The target is a bacterial DUF6429 domain-containing protein.

Target sequence: MQKDKINMLTLLLLYLNSWEEKGYFEPVRRAWKGHDFDTLNKLEEEGLITQSKTAKSLFLTEKGIEVAKGLESLLNNLKVE

Starting nanobody, numbered sequentially rather than by an antibody scheme: QVQLQESGGGLVQAGGSLRLSCKASGITVSNTINTWYRQAPGKERELVALILKSGMILTVDSVKGRFTISRDNVQNTVYLEMNNLKPEDTAVYYCNAEEPKNLYEYWGQGTQVTVSS

Backbone model:
């Protein structure tokens, strides 16, 4: 489905633009919410991100990071110089 | 209460096939993220394939085209069909189920797959 591909590419984009935040028991990865609301809600329903109602950023879950890393292989043939 | 029971591992020659099964009780697999991991001796556990609650499948490059994850909602069972097996696929394979809402994970005991050349 085209929407499913958009959702997964959004997850990959979230991961690629994410940062590690200290100050928790374990380091967490966060990313900005600047994406379609329905897409973010679907990613959360799948257990791939966790959103805060009041923050402009979200957390990637462990499973979300694993999925994003697998999707990143789609970029293996790209050269960034 | 929640149990994942893996079966179907064993010794097989290179080029051979195995089907791993992960029978779940106490949880409905179609409501979870289902993942197969593997761990070879002296190596870290690595993801092999997963299937999301929605049914979207991710398979890692090293096994793409050879391994297929699926689930049978009637039997409440997750499968890993492994074809064209190679010695580097030798590992203990673990079934994992995660509830997306609360992020609770459940693990099977592991099943040994040994691929001889």
């Amino acid at each position: 489905m085209q929407k499913d591909k958009i959702n997964m590419l959004t997850l990959l984009l979230l991961y690629l633009n994410s940062w590690e935040e200290k100050g928790y028991f374990e380091p967490v990865r966060r990313a900005w919410k600047g994406h379609d609301f329905d897409t973010l809600n679907k990613l959360e329903e799948e257990g791939l991100i966790t959103q805060s109602k009041t923050a402009k950023s979200l957390f990637l879950t462990e499973k979300g990071i694993e999925v994003a890393k697998g999707l990143e292989s789609l970029l293996n043939n790209l050269k960034v110089e | 209460q929640v149990q994942l029971q893996e079966s179907g591992g064993g010794l097989v020659q290179a080029g051979g096939s195995l089907r791993l099964s992960c029978k779940a009780s106490g949880i409905t697999v179609s409501n979870t993220i289902n993942t197969w991991y593997r761990q070879a001796p002296g190596k870290e556990r690595e993801l092999v394939a997963l299937i999301l609650k929605s049914g979207m499948i991710l398979t890692v490059d090293s096994v793409k085209g050879r391994f297929t994850i699926s689930r049978d909602n009637v039997q409440n069972t997750v499968y890993l069909e492994m074809n064209n097996l190679k010695p580097e696929d030798t590992a203990v394979y673990y079934c994992n189920a995660e509830e997306p809402k609360n992020l609770y994970e459940y693990w099977g005991q592991g099943t040994q797959v040994t691929v001889s050349s």

All structures and binding effects described here come from computational predictions of the complex, not from measurements.

The first mutant combines L52V in CDR2 with E98L in CDR3 and is predicted to impair binding severely. In the starting design, our initial template, binder Leu52 packs against target Met8, Glu46 and Leu48, while binder Glu98 rests on target Lys63. The mutant has no reliable docked position. Valine may be too short to span Leu52's partners, but either replacement could be responsible.

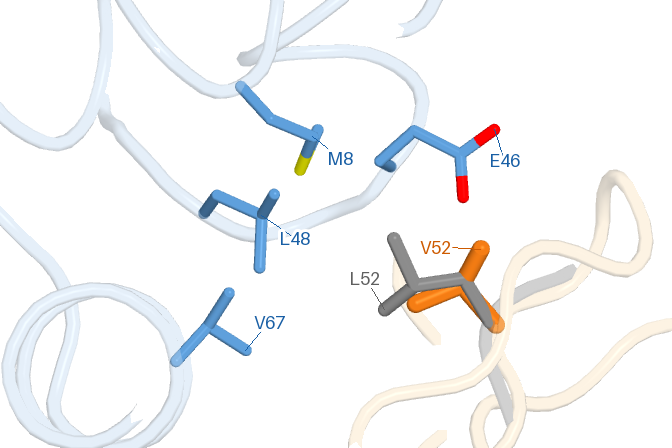
L52V overlaid on the template's pose near target Met8, Glu46, Leu48 and Val67, with the old side chain gray, the new one orange and target residues blue. These views use one predicted model apiece and draw its polar contacts as dashes; only those that persist from model to model count as bonds in the text.

K53Y with M56L, both in CDR2, comes out far behind in the prediction. Binder Lys53 makes a backbone hydrogen bond to target Glu46, and binder Met56 lies against target Met8. The mutant cannot be placed with confidence. Losing a positive charge beside an acidic residue might matter, as might branching at position 56.

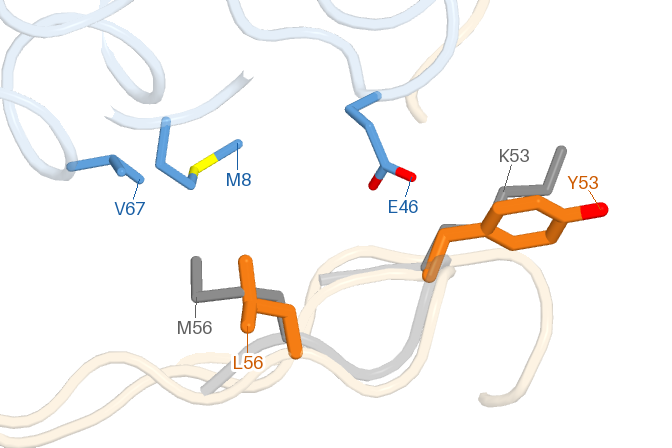
K53Y and M56L overlaid on the template's pose, with target Met8, Glu46 and Val67.

M56F with Y104T is predicted to improve binding greatly. Binder Phe56 keeps methionine's contact with target Met8, and CDR3 position 104 makes no consistent contact before or after, so the contacts alone do not explain the gain. A broad, rigid ring may cover the methionine better, although its effect cannot be separated from that of Thr104. Both replacements enter the template.

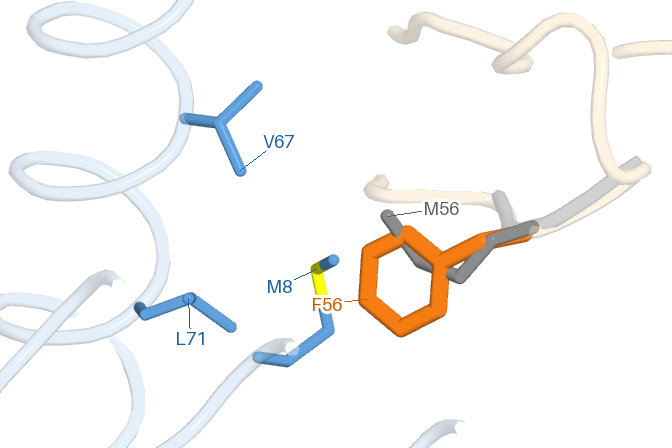
M56F with target Met8, Val67 and Leu71.

The pair F56K and L58A is predicted to be highly damaging, leaving no dependable model of the complex. Binder Phe56 covers target Met8, and Leu58, also in CDR2, covers target Val67 and Gly70. Adding a charge at one position and truncating the other probably spoils this nonpolar surface.

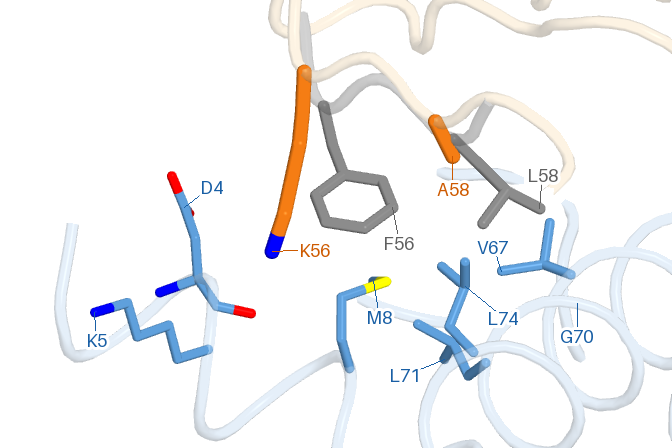
F56K and L58A overlaid on the template's pose, with target Met8, Val67, Gly70 and their neighbors.

With L52M and P100H, the mutant falls far behind in the prediction. The template's Leu52 touches target Met8 and Leu48, and its CDR3 Pro100 sits against target Glu46. The mutant's docking is uncertain. Both new side chains are more flexible, and losing proline may also loosen the loop.

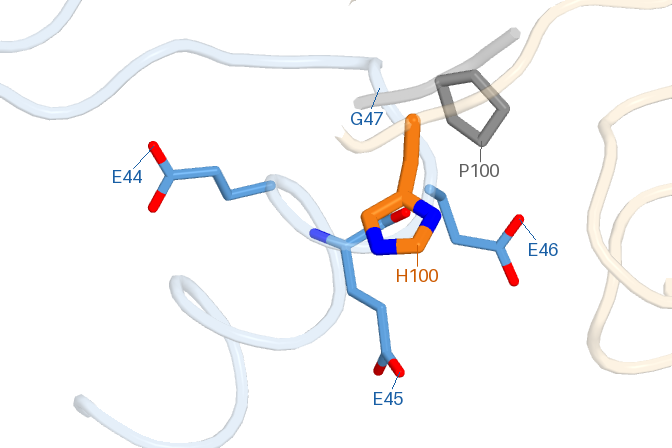
P100H with target Glu44, Glu45, Glu46 and Gly47.

I33V in CDR1, together with E98L, is predicted to be advantageous. Binder residue 33 shifts its contact from target Lys63 to Glu46. The template's Glu98 forms a salt bridge with Lys63, whereas Leu98 packs against both that lysine and target Gly47. Lysine has a long hydrocarbon stem and glycine leaves its backbone exposed, so both can accommodate a nonpolar neighbor.

Elsewhere, binder Thr35 gains a hydrogen bond to Lys63 and Leu50 packs against it, binder Lys53 bonds to the backbone of target Glu45, and binder Leu47 leaves target Glu66. Neither replacement can take sole credit, and both join the template. Since E98L is acceptable here, L52V becomes the likelier cause of the first mutant's result.

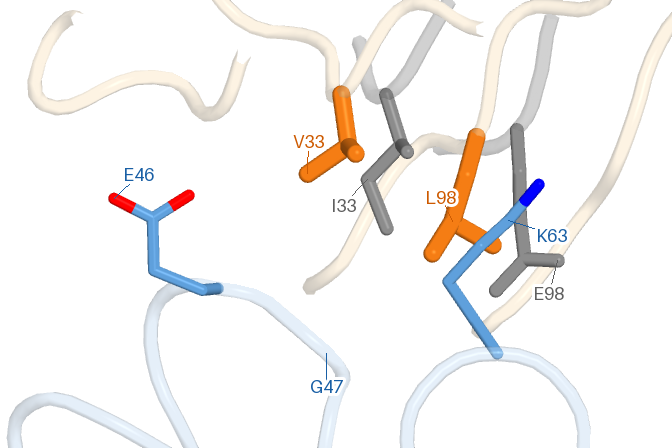
I33V and E98L with target Glu46, Gly47 and Lys63.

L98E with E99P is predicted to impair binding sharply. Binder Glu98 recovers the salt bridge to target Lys63 but gives up the contact with Gly47, and position 99 has no stable partner in either form. Binder Leu103 loses target Gly47 and Thr61, while binder Asp61 gains a hydrogen bond to target Ser73. Proline may reshape CDR3, and the new polar contacts apparently fail to compensate.

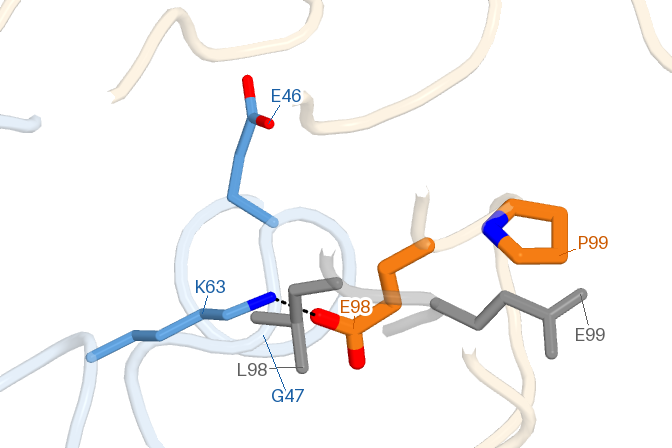
L98E and E99P with target Glu46, Gly47 and Lys63.

N31R with E105D is predicted to be tolerated, with essentially no change, and the template stays. Position 31 in CDR1 has no lasting target contact with either residue. In CDR3, Glu105 lies near the like charge of target Glu62, whereas the shorter Asp105 only grazes target Lys63. Any relief from repulsion may be offset by binder Leu98 losing target Gly47.

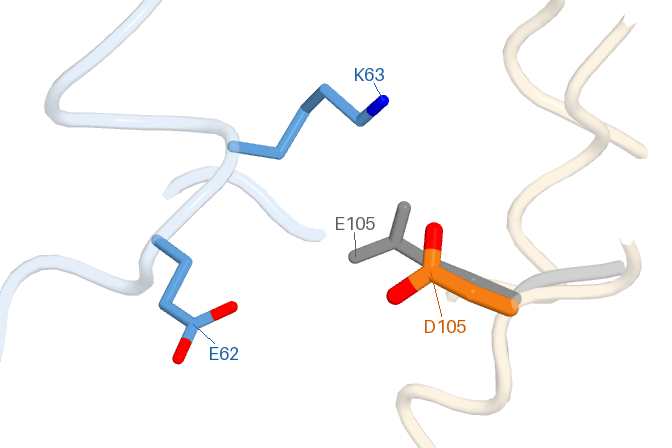
E105D with target Glu62 and Lys63.

Pairing L52V with E105S comes out far behind in the prediction, with no credible binding pose. Serine removes the charge near target Glu62, which ought to be harmless electrostatically. Suspicion again falls on shortening binder Leu52, which reaches target Met8, Glu46 and Leu48.

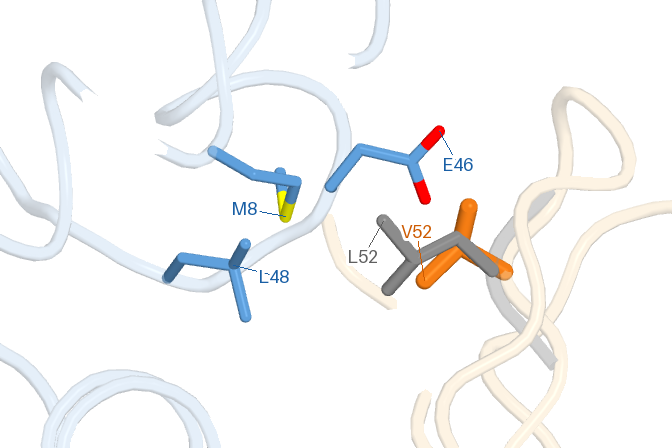
L52V overlaid on the template's pose, with target Met8, Glu46 and Leu48.

L52N with L98I is predicted to be very damaging. The model settles on no clear arrangement of the two proteins. Asparagine resembles leucine in shape but would put a polar amide against target Met8 and Leu48. Isoleucine branches nearer the backbone and may fit differently against target Gly47 and Lys63.

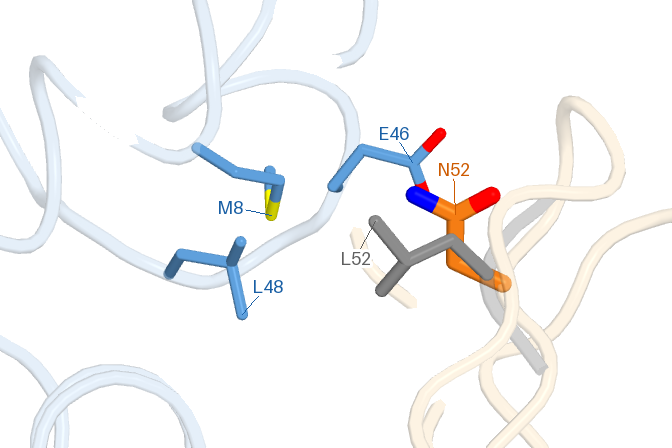
L52N overlaid on the template's pose, with target Met8, Glu46 and Leu48.

For L50E with S54Y, both in CDR2, binding is predicted to be greatly impaired. Binder Leu50 packs against target Lys63 and Val67, and binder Ser54 makes a backbone hydrogen bond to target Glu46. The mutant's placement is unresolved. Glutamate could in principle pair with the lysine, but burying its charge against valine is probably costly, and tyrosine adds considerable bulk.

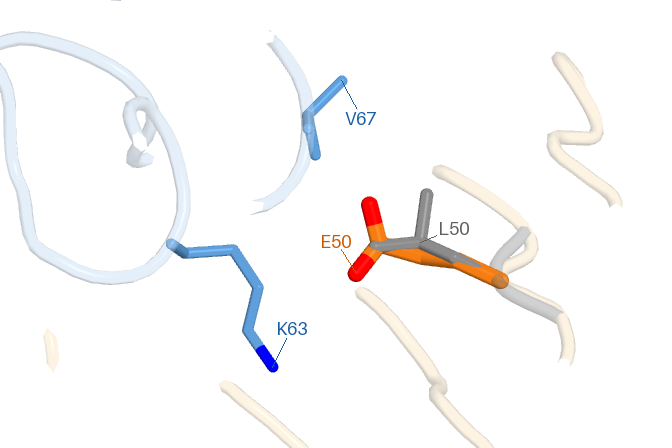
L50E overlaid on the template's pose, with target Lys63 and Val67.

V33N with S54Y also lands far behind in the prediction. Binder Val33 and Ser54 both meet target Glu46 in the template, and the mutant yields no trustworthy contacts to compare. Making one neighbor polar and the other much larger may disrupt the fit around this glutamate.

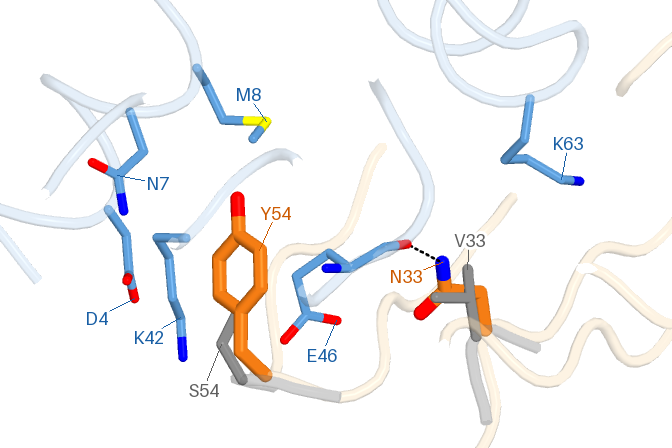
V33N and S54Y with target Asp4, Asn7, Met8, Lys42, Glu46 and Lys63.

Combining S54Y with T59M is predicted to be strongly damaging, again without a convincing pose. Binder Thr59 in CDR2 has no regular contact with the target, which points toward Tyr54, now shared by three poor mutants. A backbone hydrogen bond needs no particular side chain, but a large ring may keep the loop from approaching target Glu46.

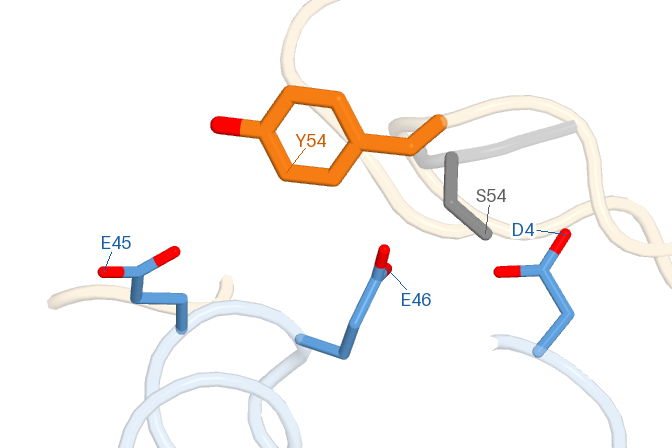
S54Y overlaid on the template's pose, with target Asp4, Glu45 and Glu46.

F56Y with N96R is predicted to impair binding heavily, and no well-defined complex emerges. Tyrosine adds a hydroxyl to the ring lying on target Met8. Arginine replaces the CDR3 asparagine that hydrogen-bonds to target Lys63, potentially bringing two positive charges together. That looks the harsher change, though the pair does not isolate it.

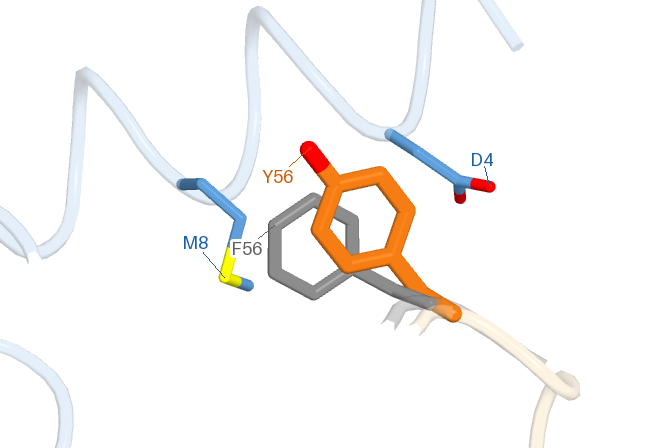
F56Y overlaid on the template's pose, with target Asp4 and Met8.

The mutant carrying L98E and E105H comes out behind in the prediction. Binder Glu98 touches target Lys63 but not Gly47. His105 removes the like-charge pairing with target Glu62 and only brushes Lys63. Binder Val33 moves from target Glu46 to Lys63, while binder Leu50 and Asn96 lose their contacts with that lysine. Both returns to Glu98 have fared worse, suggesting that leucine suits this spot better.

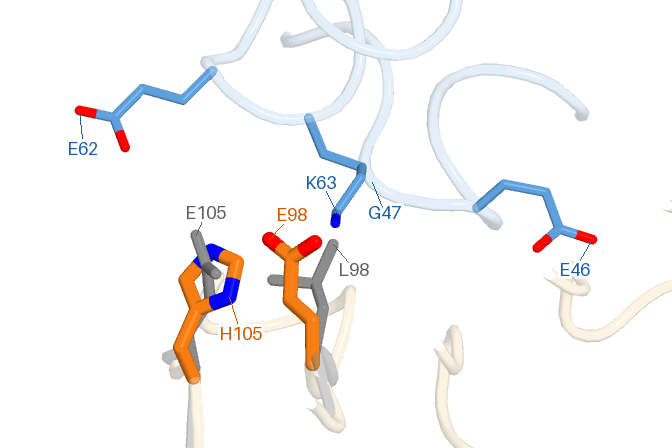
L98E and E105H with target Glu46, Gly47, Glu62 and Lys63.

L50G with L58G is predicted to be severely damaging. These binder leucines cover target Lys63, Val67 and Gly70 along a helix, and the mutant finds no assured position. Glycines would remove that packing and probably make the binder's backbone more flexible.

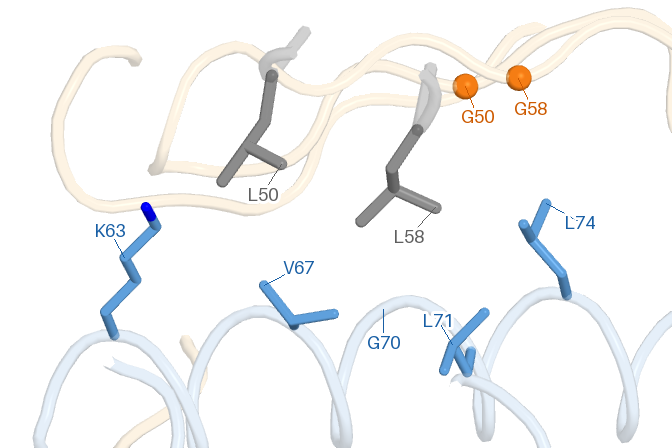
L50G and L58G overlaid on the template's pose, with target Lys63, Val67, Gly70, Leu71 and Leu74.

L52F with P100I trails far behind in the prediction, its binding mode undetermined. Phenylalanine may be too large for Leu52's place among target Met8, Glu46 and Leu48. Isoleucine removes the binder's proline ring from beside target Glu45 and Glu46.

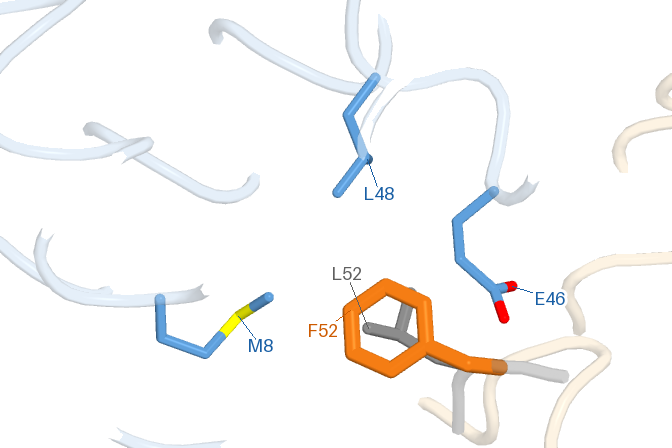
L52F with target Met8, Glu46 and Leu48.

The best design is the template carrying I33V, M56F, E98L and Y104T. It has a confidently modelled interface and is predicted to bind far better than the starting nanobody.

Final sequence: QVQLQESGGGLVQAGGSLRLSCKASGITVSNTVNTWYRQAPGKERELVALILKSGFILTVDSVKGRFTISRDNVQNTVYLEMNNLKPEDTAVYYCNALEPKNLTEYWGQGTQVTVSS

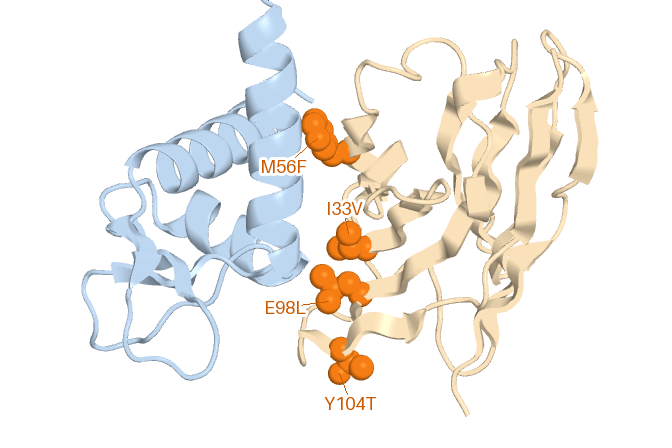
The final complex, with the target pale blue, the binder pale orange and side chains that differ from the start shown as orange spheres.

Against this target, the predictions favor a closely fitted nonpolar CDR2: Phe56 on target Met8, Leu52 among Met8, Glu46 and Leu48, and Leu50 and Leu58 over the helix bearing Val67 and Gly70. Every mutant that changes Leu52, whether to a smaller, larger, more flexible or polar residue, fares much worse, though each also carries a second replacement.

Around target Lys63, the favored design combines neutral hydrogen-bonding partners, Thr35, Tyr37 and Asn96, with packing from Leu98, and Tyr37 also bonds to target Glu66. Around target Glu45 and Glu46, it uses hydrogen bonds from Lys53 and the backbone of a small Ser54, with compact Val33 and Pro100 alongside. Binder Leu103 covers target Gly47 and Thr61.

The predictions argue against charging or truncating the nonpolar CDR2 residues, adding bulk at position 54, or trading Leu98's packing for a salt bridge. No mutant that changes binder Glu105 shows a predicted gain, despite its nearness to target Glu62.